The target was a cupin type-2 domain-containing protein from Bacteroidales, and the sequence used may represent a single domain of it. The site spanned several strands and adjoining loops, where small hydrophobic residues and glycines lay among a few charged side chains.

Target sequence: MGVQAQNQSENNSKCKQNMERTGSEPFVFGKDALWEDLGGGVKRQILGYDGQLMMVKVVFEKDAVGAPHHHYQSQCTYVAKGKFEFTIDGVTKVVSEGDCLFKTPDKPHGCVCLEAGTLIDTFSPMRPDFLKK

Starting antibody Fv: VH: EVQLQESGPSLVKPSQTLSLTCSVTGDSDYRGAWSWIRKFPGNKLEYMGYIYYNGYTAYHPSLKSRISITRDTSKNQYYLQLNSVTTEDTATYYCARHRFKYWGQGTSVTVSS VL: DIVLTQSPATLSVTPGDSVSLSCRASQSIDILLHWYQQKSHESPRLLIKYADDLASGIPSRFSGSGSGTDFTLSINSVETEDFGMYFCQQSYSIPRTFGGGTKLEIK

The two are predicted to dock like this:
Amino acid sequence: MGVQAQNQSENNSKCKQNMERTGSEPFVFGKDALWEDLGGGVKRQILGYDGQLMMVKVVFEKDAVGAPHHHYQSQCTYVAKGKFEFTIDGVTKVVSEGDCLFKTPDKPHGCVCLEAGTLIDTFSPMRPDFLKK
Amino acid sequence: EVQLQESGPSLVKPSQTLSLTCSVTGDSDYRGAWSWIRKFPGNKLEYMGYIYYNGYTAYHPSLKSRISITRDTSKNQYYLQLNSVTTEDTATYYCARHRFKYWGQGTSVTVSS
Amino acid sequence: DIVLTQSPATLSVTPGDSVSLSCRASQSIDILLHWYQQKSHESPRLLIKYADDLASGIPSRFSGSGSGTDFTLSINSVETEDFGMYFCQQSYSIPRTFGGGTKLEIK
């Protein structure tokens, strides 16, 4: 689900439904957004999204690893803080604050955090697997 | 403290499969990869490949057709399988944690008739 | 494959000397170059990561420099425990490769 947690009873069905919102609220305040601890010094916060676009914030401790994976979504990653080693499709580069990476569909990618930092990931279309918890 | 230990046969016949195990202790929170490296007679090192905690693998292209790296996360063990070995596969085999801070002691394997 | 050429193959020194070991890459690898030490009967030990970042627990007499294709490992005032093999390794592209090594030995 989006940033707004649904704490109340499920009196009305919240099953996958055409008439409900399929995304976040227009204003997503980072201090209120929920954190998911991914383990190994990595945590993630889903920010704004709908079916066509999703933005997440990922915070890494030094030496934490984003294991290689691939997905059908296009992805931009902006380095908001810190320094990272990124590998995209077998080629590795070091990136730091202000740098951006562009990952086309199904290219394997992963990273290692060199200086504690923050990545802003944007996906098109959205990552539905991030919402299934 | 993180510790890695290789185990397996010291002698393998040509055309057989070499199977090695890396047992890891003290590393319950590591979310990276475990690598296999070998050192040939003459001190040449070769990076064979690795497996990440999520099961992603990457292999040296020259070994891709006959190498398999797998894991059993419940046992914290990582496995190397190298098919169709020849005498050129004689080496000391190491497992190592990603970024190579932690290495096993190595296990010597001879491929001979 | 990216070839790493280490020189010299052997370096003979007296404890207290300062030395430099060279590693040259066949193409630019940015700063994705790491240095390892391997003493007799031991496993390799990481000394320097990312060209110049000293690994934890490694004495400050070790230092690294370089980027692109030319890299140097320096040891200021060699100690008796420093003798052994030194390898560079690149993580820029698959396959990750090692240099042929430099043997640091007592004169």
């Amino acid at each position: 689900m989006g940033v707004q947690a649904q704490n109340q009873s499920e009196n009305n069905s919240k099953c996958k439904q055409n008439m409900e919102r399929t995304g976040s609220e227009p204003f997503v305040f980072g201090k209120d957004a929920l954190w998911e601890d991914l383990g190994g010094g990595v945590k993630r916060q889903i920010l704004g999204y709908d079916g066509q676009l999703m933005m997440v914030k990922v915070v890494f401790e030094k030496d934490a690893v984003g294991a290689p994976h691939h997905h059908y979504q296009s992805q931009c990653t902006y380095v908001a803080k810190g320094k990272f080693e990124f590998t995209i499709d077998g080629v590795t580069k070091v990136v730091s604050e202000g740098d951006c990476l562009f990952k086309t569909p199904d290219k394997p990618h992963g990273c290692v955090c060199l200086e504690a930092g923050t990545l802003i990931d944007t996906f098109s279309p959205m990552r539905p697997d991030f919402l299934k918890k | 403290e993180v510790q890695l230990q290789e185990s397996g046969p010291s002698l393998v016949k040509p055309s057989q499969t070499l199977s090695l195990t890396c047992s890891v202790t003290g590393d319950s929170d590591y979310r990276g990869a475990w690598s296999w490296i070998r050192k040939f007679p003459g001190n040449k090192l070769e990076y064979m490949g690795y497996i990440y905690y999520n099961g992603y693998t990457a292999y040296h292209p020259s070994l891709k057709s006959r190498i398999s790296i797998t894991r059993d996360t419940s046992k914290n063990q990582y496995y190397l399988q190298l098919n169709s070995v020849t005498t050129e596969d004689t080496a000391t085999y190491y497992c190592a944690r990603h970024r190579f801070k932690y290495w096993g002691q190595g296990t010597s394997v001879t491929v001979s008739s | 494959d990216i070839v790493l050429t280490q020189s010299p193959a052997t370096l003979s020194v007296t404890p207290g000397d300062s030395v430099s070991l060279s590693c040259r890459a066949s193409q630019s690898i940015d700063i994705l170059l790491h240095w390892y030490q391997q003493k007799s009967h031991e496993s390799p030990r990481l000394l320097i990561k990312y060209a110049d970042d000293l690994a934890s627990g490694i004495p400050s007499r070790f230092s690294g420099s370089g980027s692109g294709t030319d890299f140097t490992l320096s040891i200021n005032s060699v100690e008796t425990e420093d003798f052994g093999m030194y390898f560079c390794q690149q993580s820029y592209s698959i396959p990750r490769t090692f240099g042929g090594g430099t043997k640091l030995e007592i004169k």

All structures and binding outcomes described here came from computation, not experiment. Numbering runs sequentially along each chain rather than by an antibody convention. Binder residues are marked heavy or light, and unmarked residues belong to the target. At the start, the heavy chain covered L38 to G40, D63 to P68, P108 and V112, while the light chain covered E85, G90 to V94 and L114. Each mutant was made from, and compared with, the best design up to that point, called the working design.

Heavy R99→V changed a CDR-H3 arginine that formed a salt bridge with D63 and lay against V112. Predicted affinity for the target was reduced, and the arginine was kept. The mutant could not be placed reliably on the target. Valine is short and uncharged, so it probably gave up both the charge pairing and the reach of arginine.

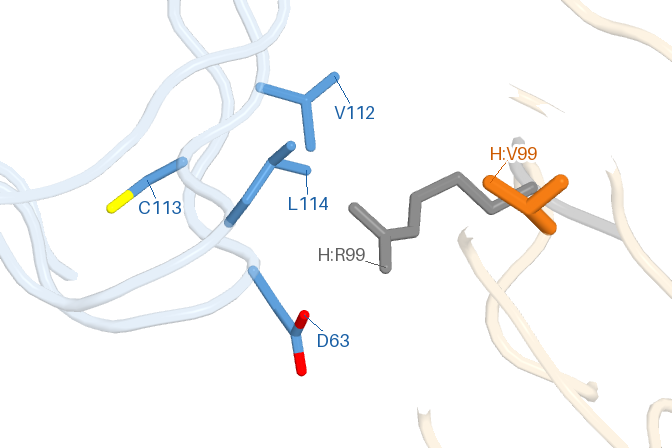
Heavy R99→V beside target D63, V112 and L114, with the old side chain in gray, the new one in orange and target residues in blue. Throughout, dashed lines are the polar contacts of just the one model drawn; the discussion ignores those that don't recur across predictions.

Light L32→H replaced a CDR-L1 leucine that rested on E85, T92 and V94. In the presence of this change, modelled binding appeared greatly diminished, and the leucine stayed. No dependable binding geometry emerged. A rigid, polar ring may have fitted poorly where an aliphatic side chain had met the methyl groups of T92 and V94.

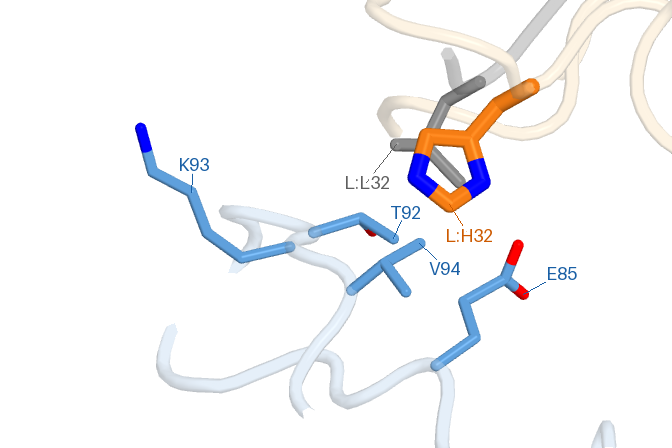
Light L32→H with target E85, T92, K93 and V94.

Heavy G32→Y put a large ring on a CDR-H1 position that only grazed V65. After this change, the binder was predicted to hold the target more loosely than the working design did, so it was set aside. Its contacts were uncertain. Tyrosine may have been too bulky for the space near V65, or may have distorted the loop.

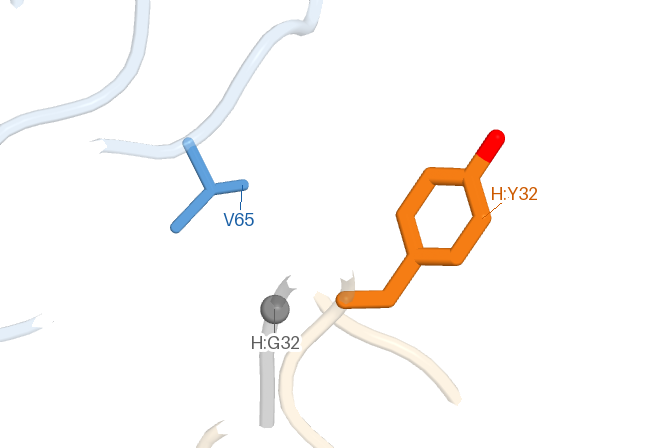
Heavy G32→Y next to target V65.

Heavy Y52→P altered a CDR-H2 tyrosine that lay across V65, A67 and P68. The mutant was expected to bind less tightly than the working design and was dropped. Although the model gave no trustworthy complex, proline plausibly covered less of this hydrophobic patch than an aromatic ring, and it would also have restricted the backbone.

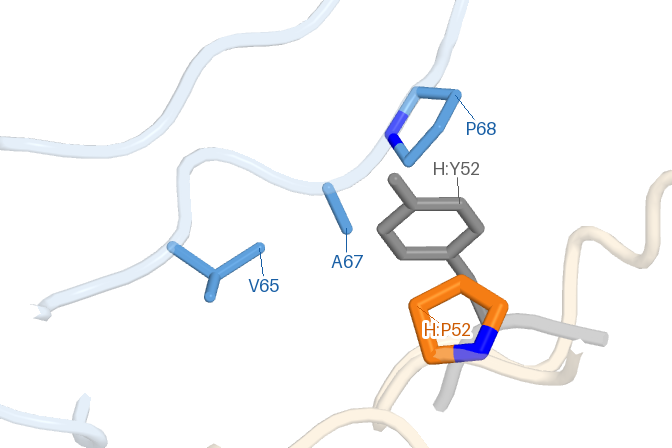
Heavy Y52→P with target V65, A67 and P68.

Heavy D29→L made a hydrophobic residue of a CDR-H1 aspartate in marginal contact with G40. Set against the working design, the mutant was a weaker predicted binder and was not retained. Its placement was unresolved, and so slight an original contact did not explain the loss. The loop may have preferred a small polar residue here.

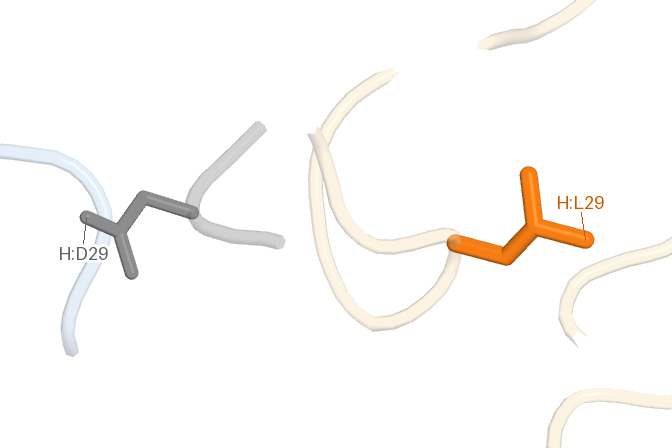
Heavy D29→L, overlaid on the working design's pose, with no target residue near enough to draw.

Light S93→L enlarged a CDR-L3 serine that just brushed G90. Predicted affinity improved, and the change entered the working design. The leucine made faint contact with both G90 and V91. Meanwhile, light L32 lost its packing against V94, and light Y92 lost a hydrogen bond to K93 and another to T92, though its backbone pairing with T92 survived. Extra hydrophobic surface near V91 may have helped, but the contacts alone did not account for the gain.

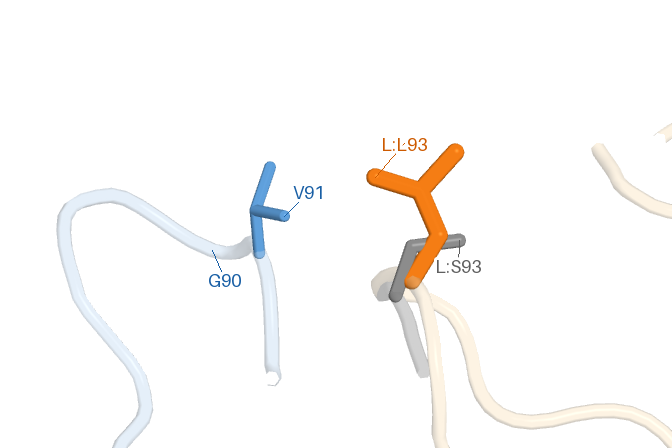
Light S93→L beside target G90 and V91.

Heavy Y53→H exchanged a CDR-H2 tyrosine that packed against V65 and A67 and hydrogen-bonded to the A67 backbone. With histidine present, computed binding appeared enhanced, and the change was carried forward. The smaller ring kept the packing without the hydrogen bond. Heavy R31 also shifted, giving up its contacts with L38 and G39 for a hydrogen bond to the G40 backbone and packing against V65. The benefit may have come from letting the neighbouring heavy loops settle differently around V65.

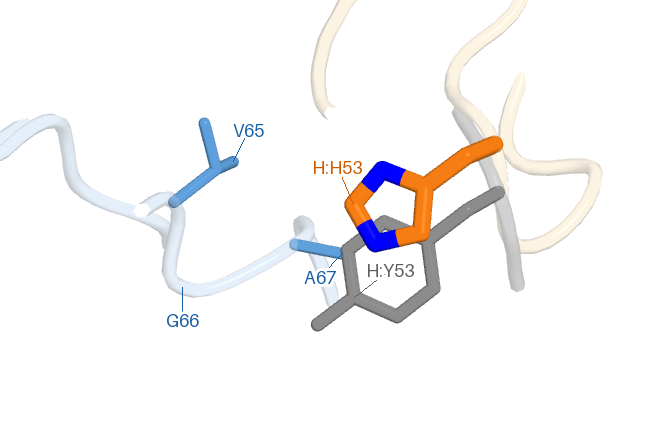
Heavy Y53→H with target V65, G66 and A67.

Heavy F100→G removed a CDR-H3 ring that had no persistent contact with the target. Afterwards, the modelled binder held the target more loosely than the working design did, and the phenylalanine was kept. Glycine made no lasting contact either. Heavy R31 lost its hydrogen bond to G40, although light I31 gained packing against V94 and light Y92 gained contacts with T92 and K93. The effect was probably indirect, with the ring supporting CDR-H3 or the pairing of the two chains.

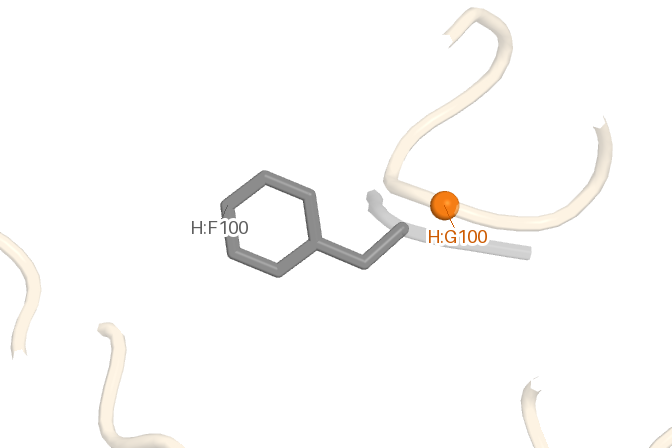
Heavy F100→G, with no target residue close enough to show.

Light D30→E lengthened a CDR-L1 aspartate that did not steadily engage the target. The mutant was expected to bind about as well as the working design, which stayed as it was. Glutamate reached K93, lying against it and forming a salt bridge, while light L93 lost its packing against V91. That loss, or the cost of desolvating and ordering two flexible charged side chains, may have cancelled the benefit.

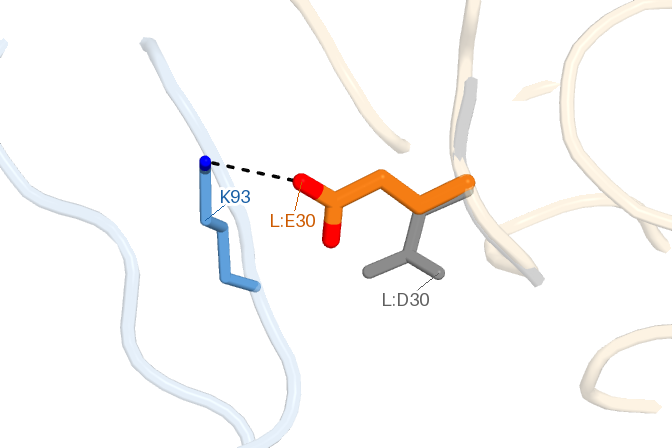
Light D30→E next to target K93.

Heavy Y30→Q + heavy R31→Y + light L32→M + light Y92→W altered both halves of the interface. Heavy Y30 had skimmed G39 and G40, while heavy R31 had hydrogen-bonded to G40 and packed against it and V65. Light L32 had rested on E85 and T92, and light Y92 had lain against V91 and K93 while pairing with the T92 backbone. Compared with the working design, this mutant was a far weaker predicted binder and was discarded. No reliable complex was obtained, and no single change could be blamed. Bulkier rings at two contact positions may have disturbed the fit of both chains.

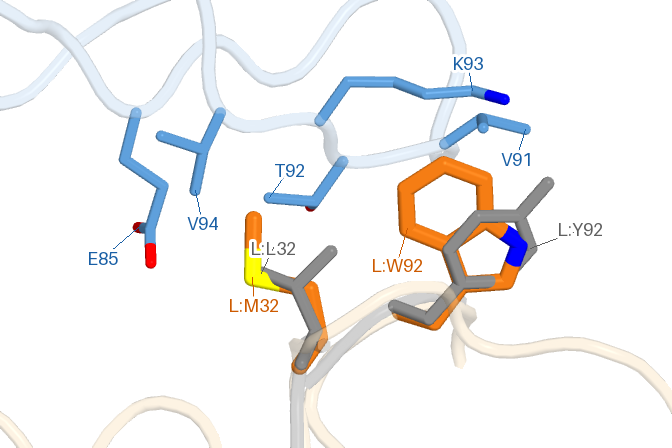
Light Y92→W + light L32→M, overlaid on the working design's pose, with target E85 and V91 to V94.

Heavy Y52→R + heavy R99→E replaced the tyrosine covering V65, A67 and P68 and the arginine that paired with D63 and touched V112. Predicted affinity was sharply reduced, and neither change was kept. The binder found no well-defined position on the target. Glutamate would have faced an acidic partner, and arginine would have brought charge onto a hydrophobic patch. Both probably contributed, although their effects were not separated.

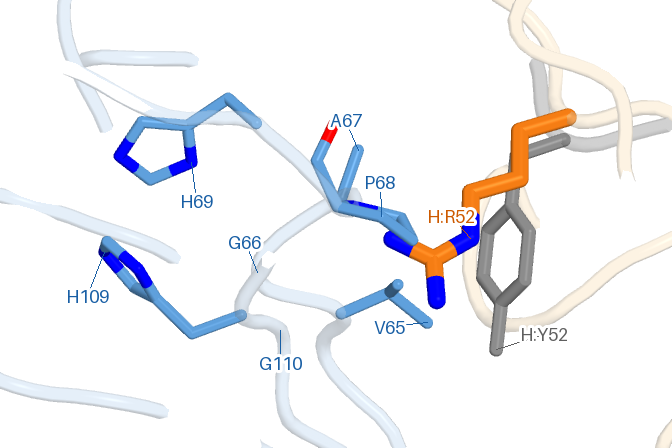
Heavy Y52→R, overlaid on the working design's pose, with target V65 to H69, H109 and G110.

Light Y50→V shortened a CDR-L2 tyrosine that hydrogen-bonded to E85 and packed against E85, V94 and L114. In its presence, modelled binding appeared greatly diminished, so the tyrosine remained. The new contacts could not be assigned with confidence. Tyrosine likely suited this mixed surface by offering a ring to the hydrophobic residues and a hydroxyl to the carboxylate, whereas valine had neither the reach nor the polar group.

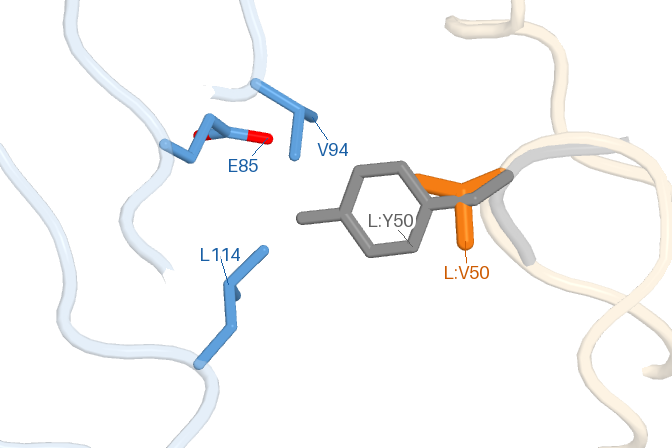
Light Y50→V, overlaid on the working design's pose, with target E85, V94 and L114.

Heavy D29→N + heavy R31→K + light A55→E + light S91→R combined changes in CDR-H1, CDR-L2 and CDR-L3. Heavy D29 and light A55 had no regular target contact at this stage. Heavy R31 engaged G40 and V65, and the light S91 backbone hydrogen-bonded to T92. After these changes, the binder was predicted to hold the target more tightly than the working design did, and all four were adopted.

Light R91 kept the backbone bond and added a salt bridge with E85, and light R96 gained a hydrogen bond to T92. Heavy K31 lay against G39 and G40, heavy H53 lost its packing against V65, and neither heavy N29 nor light E55 made steady contact. The new charge pair with E85 was a plausible source of the gain, but no mutant isolated it.

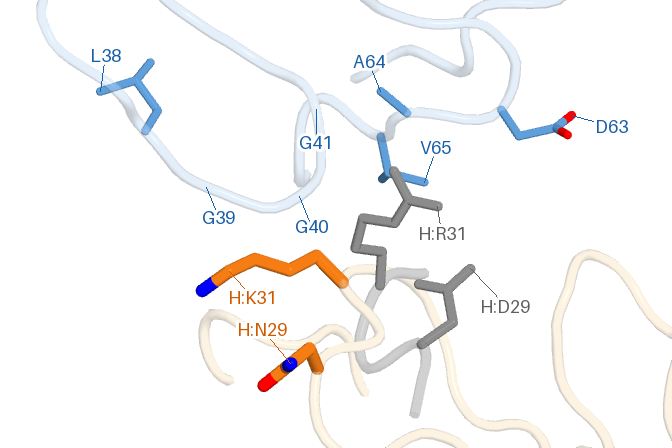
Heavy R31→K + heavy D29→N with target L38 to G41 and D63 to V65.

Heavy G32→A + heavy W34→S changed the CDR-H1 glycine that grazed V65 and a tryptophan with no sustained target contact. The mutant was expected to bind more tightly than the working design and took its place. Alanine still only brushed V65, and serine made no steady contact, so the differences lay elsewhere. Heavy N29 now hydrogen-bonded to the D63 backbone, and heavy K31 traded its packing against G39 for hydrogen bonds to the L38 and G39 backbones. Heavy H53 and heavy N54 lost their packing against A67. Together, the changes may have repositioned CDR-H1 so that its polar groups met the target's main chain.

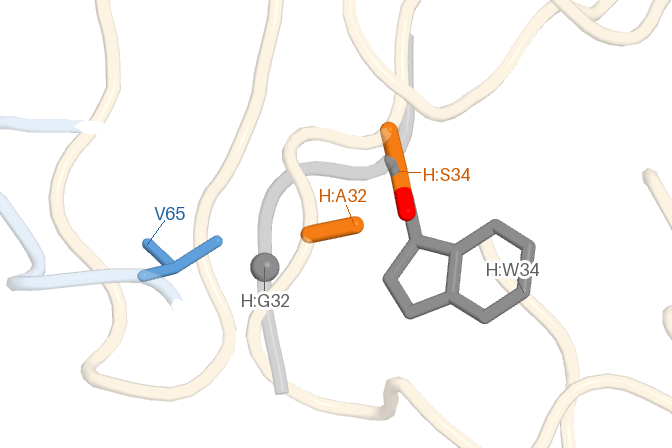
Heavy G32→A + heavy W34→S with target V65.

Light D30→E was tried again in this new background, where the aspartate still lacked a steady partner. Set against the working design, the mutant was a roughly equivalent predicted binder and was not taken forward. Glutamate again packed against K93 and formed a salt bridge, this time with no loss elsewhere. This suggested that the bridge itself was worth little, perhaps because water solvated both charges about as well.

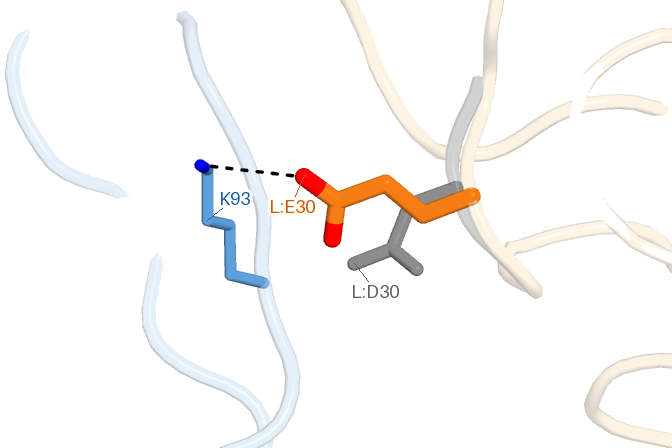
Light D30→E beside target K93.

Heavy Y30→A + heavy Y52→F + heavy N54→R + heavy Y56→R centred on CDR-H2. Heavy Y30 had only skimmed L38 to G40, heavy Y52 had covered V65, A67 and P68, heavy N54 had hydrogen-bonded to the P68 backbone, and heavy Y56 had rested on P68. Predicted affinity was greatly reduced, and the set was rejected. Heavy A30 and heavy R54 made no stable contact, while heavy F52 and heavy R56 packed only against P68. Heavy K31 also lost its contact with V65, and heavy R99 lost a salt bridge that it had by then formed with E85. Two added charges beside a nonpolar patch may have displaced the heavy chain, but the share of each change remained unknown.

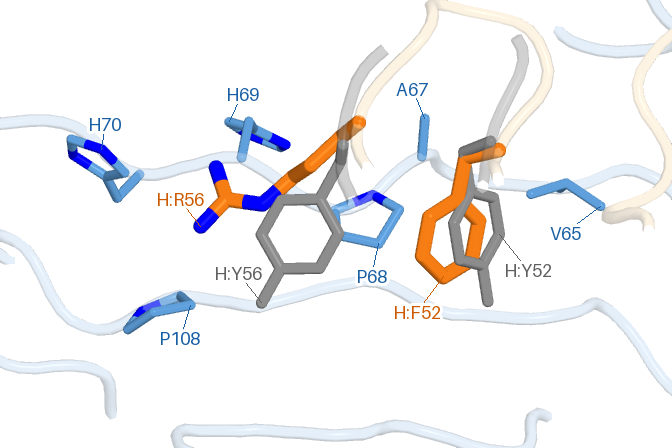
Heavy Y52→F + heavy Y56→R with target V65, A67, P68 and P108.

The best design overall carried heavy D29→N + R31→K + G32→A + W34→S + Y53→H and light A55→E + S91→R + S93→L. It was predicted to bind far better than the starting Fv, and its interface was modelled with confidence.

Final sequence: VH: EVQLQESGPSLVKPSQTLSLTCSVTGDSNYKAASSWIRKFPGNKLEYMGYIYHNGYTAYHPSLKSRISITRDTSKNQYYLQLNSVTTEDTATYYCARHRFKYWGQGTSVTVSS VL: DIVLTQSPATLSVTPGDSVSLSCRASQSIDILLHWYQQKSHESPRLLIKYADDLESGIPSRFSGSGSGTDFTLSINSVETEDFGMYFCQQRYLIPRTFGGGTKLEIK

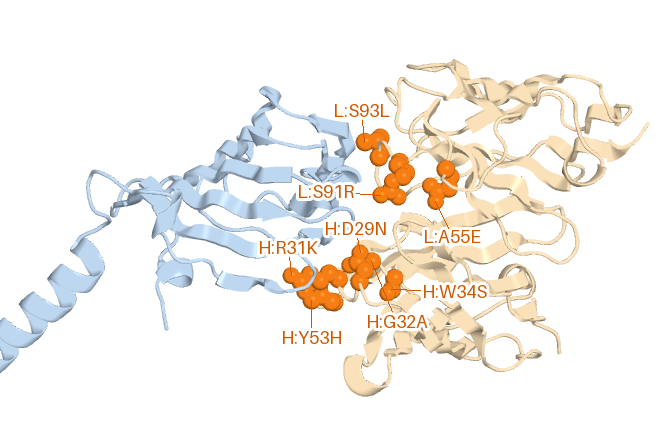
The whole final complex, with the target in pale blue, the binder in pale orange and side chains that differ from the start as orange spheres.

Taken together, the predictions favored positive charge and hydrogen-bond donors around E85. Arginines at heavy 99 and light 91 formed salt bridges with it, and tyrosine at light 50 hydrogen-bonded to it while covering V94 and L114. Along G90 to T92, they favored leucine at light 32 and light 93, supported by backbone hydrogen bonds from light R91, light Y92 and light I94 and a further bond from light R96. The V65, A67 and P68 patch suited tyrosine at heavy 52, with a smaller ring at heavy 53, asparagine at heavy 54 and tyrosine at heavy 56. In CDR-H1, the favored combination placed asparagine at heavy 29 and lysine at heavy 31 against the target's backbone, with small residues at heavy 32 and heavy 34.

The predictions disfavored removing the positive charge at heavy 99 or the rings at heavy 52, light 50 and heavy 100, even though the last made no steady target contact. They also went against histidine at light 32, a bulky ring at heavy 32, leucine at heavy 29, and combinations that brought arginine to the patch around P68. An added salt bridge from light 30 to K93 offered no predicted advantage.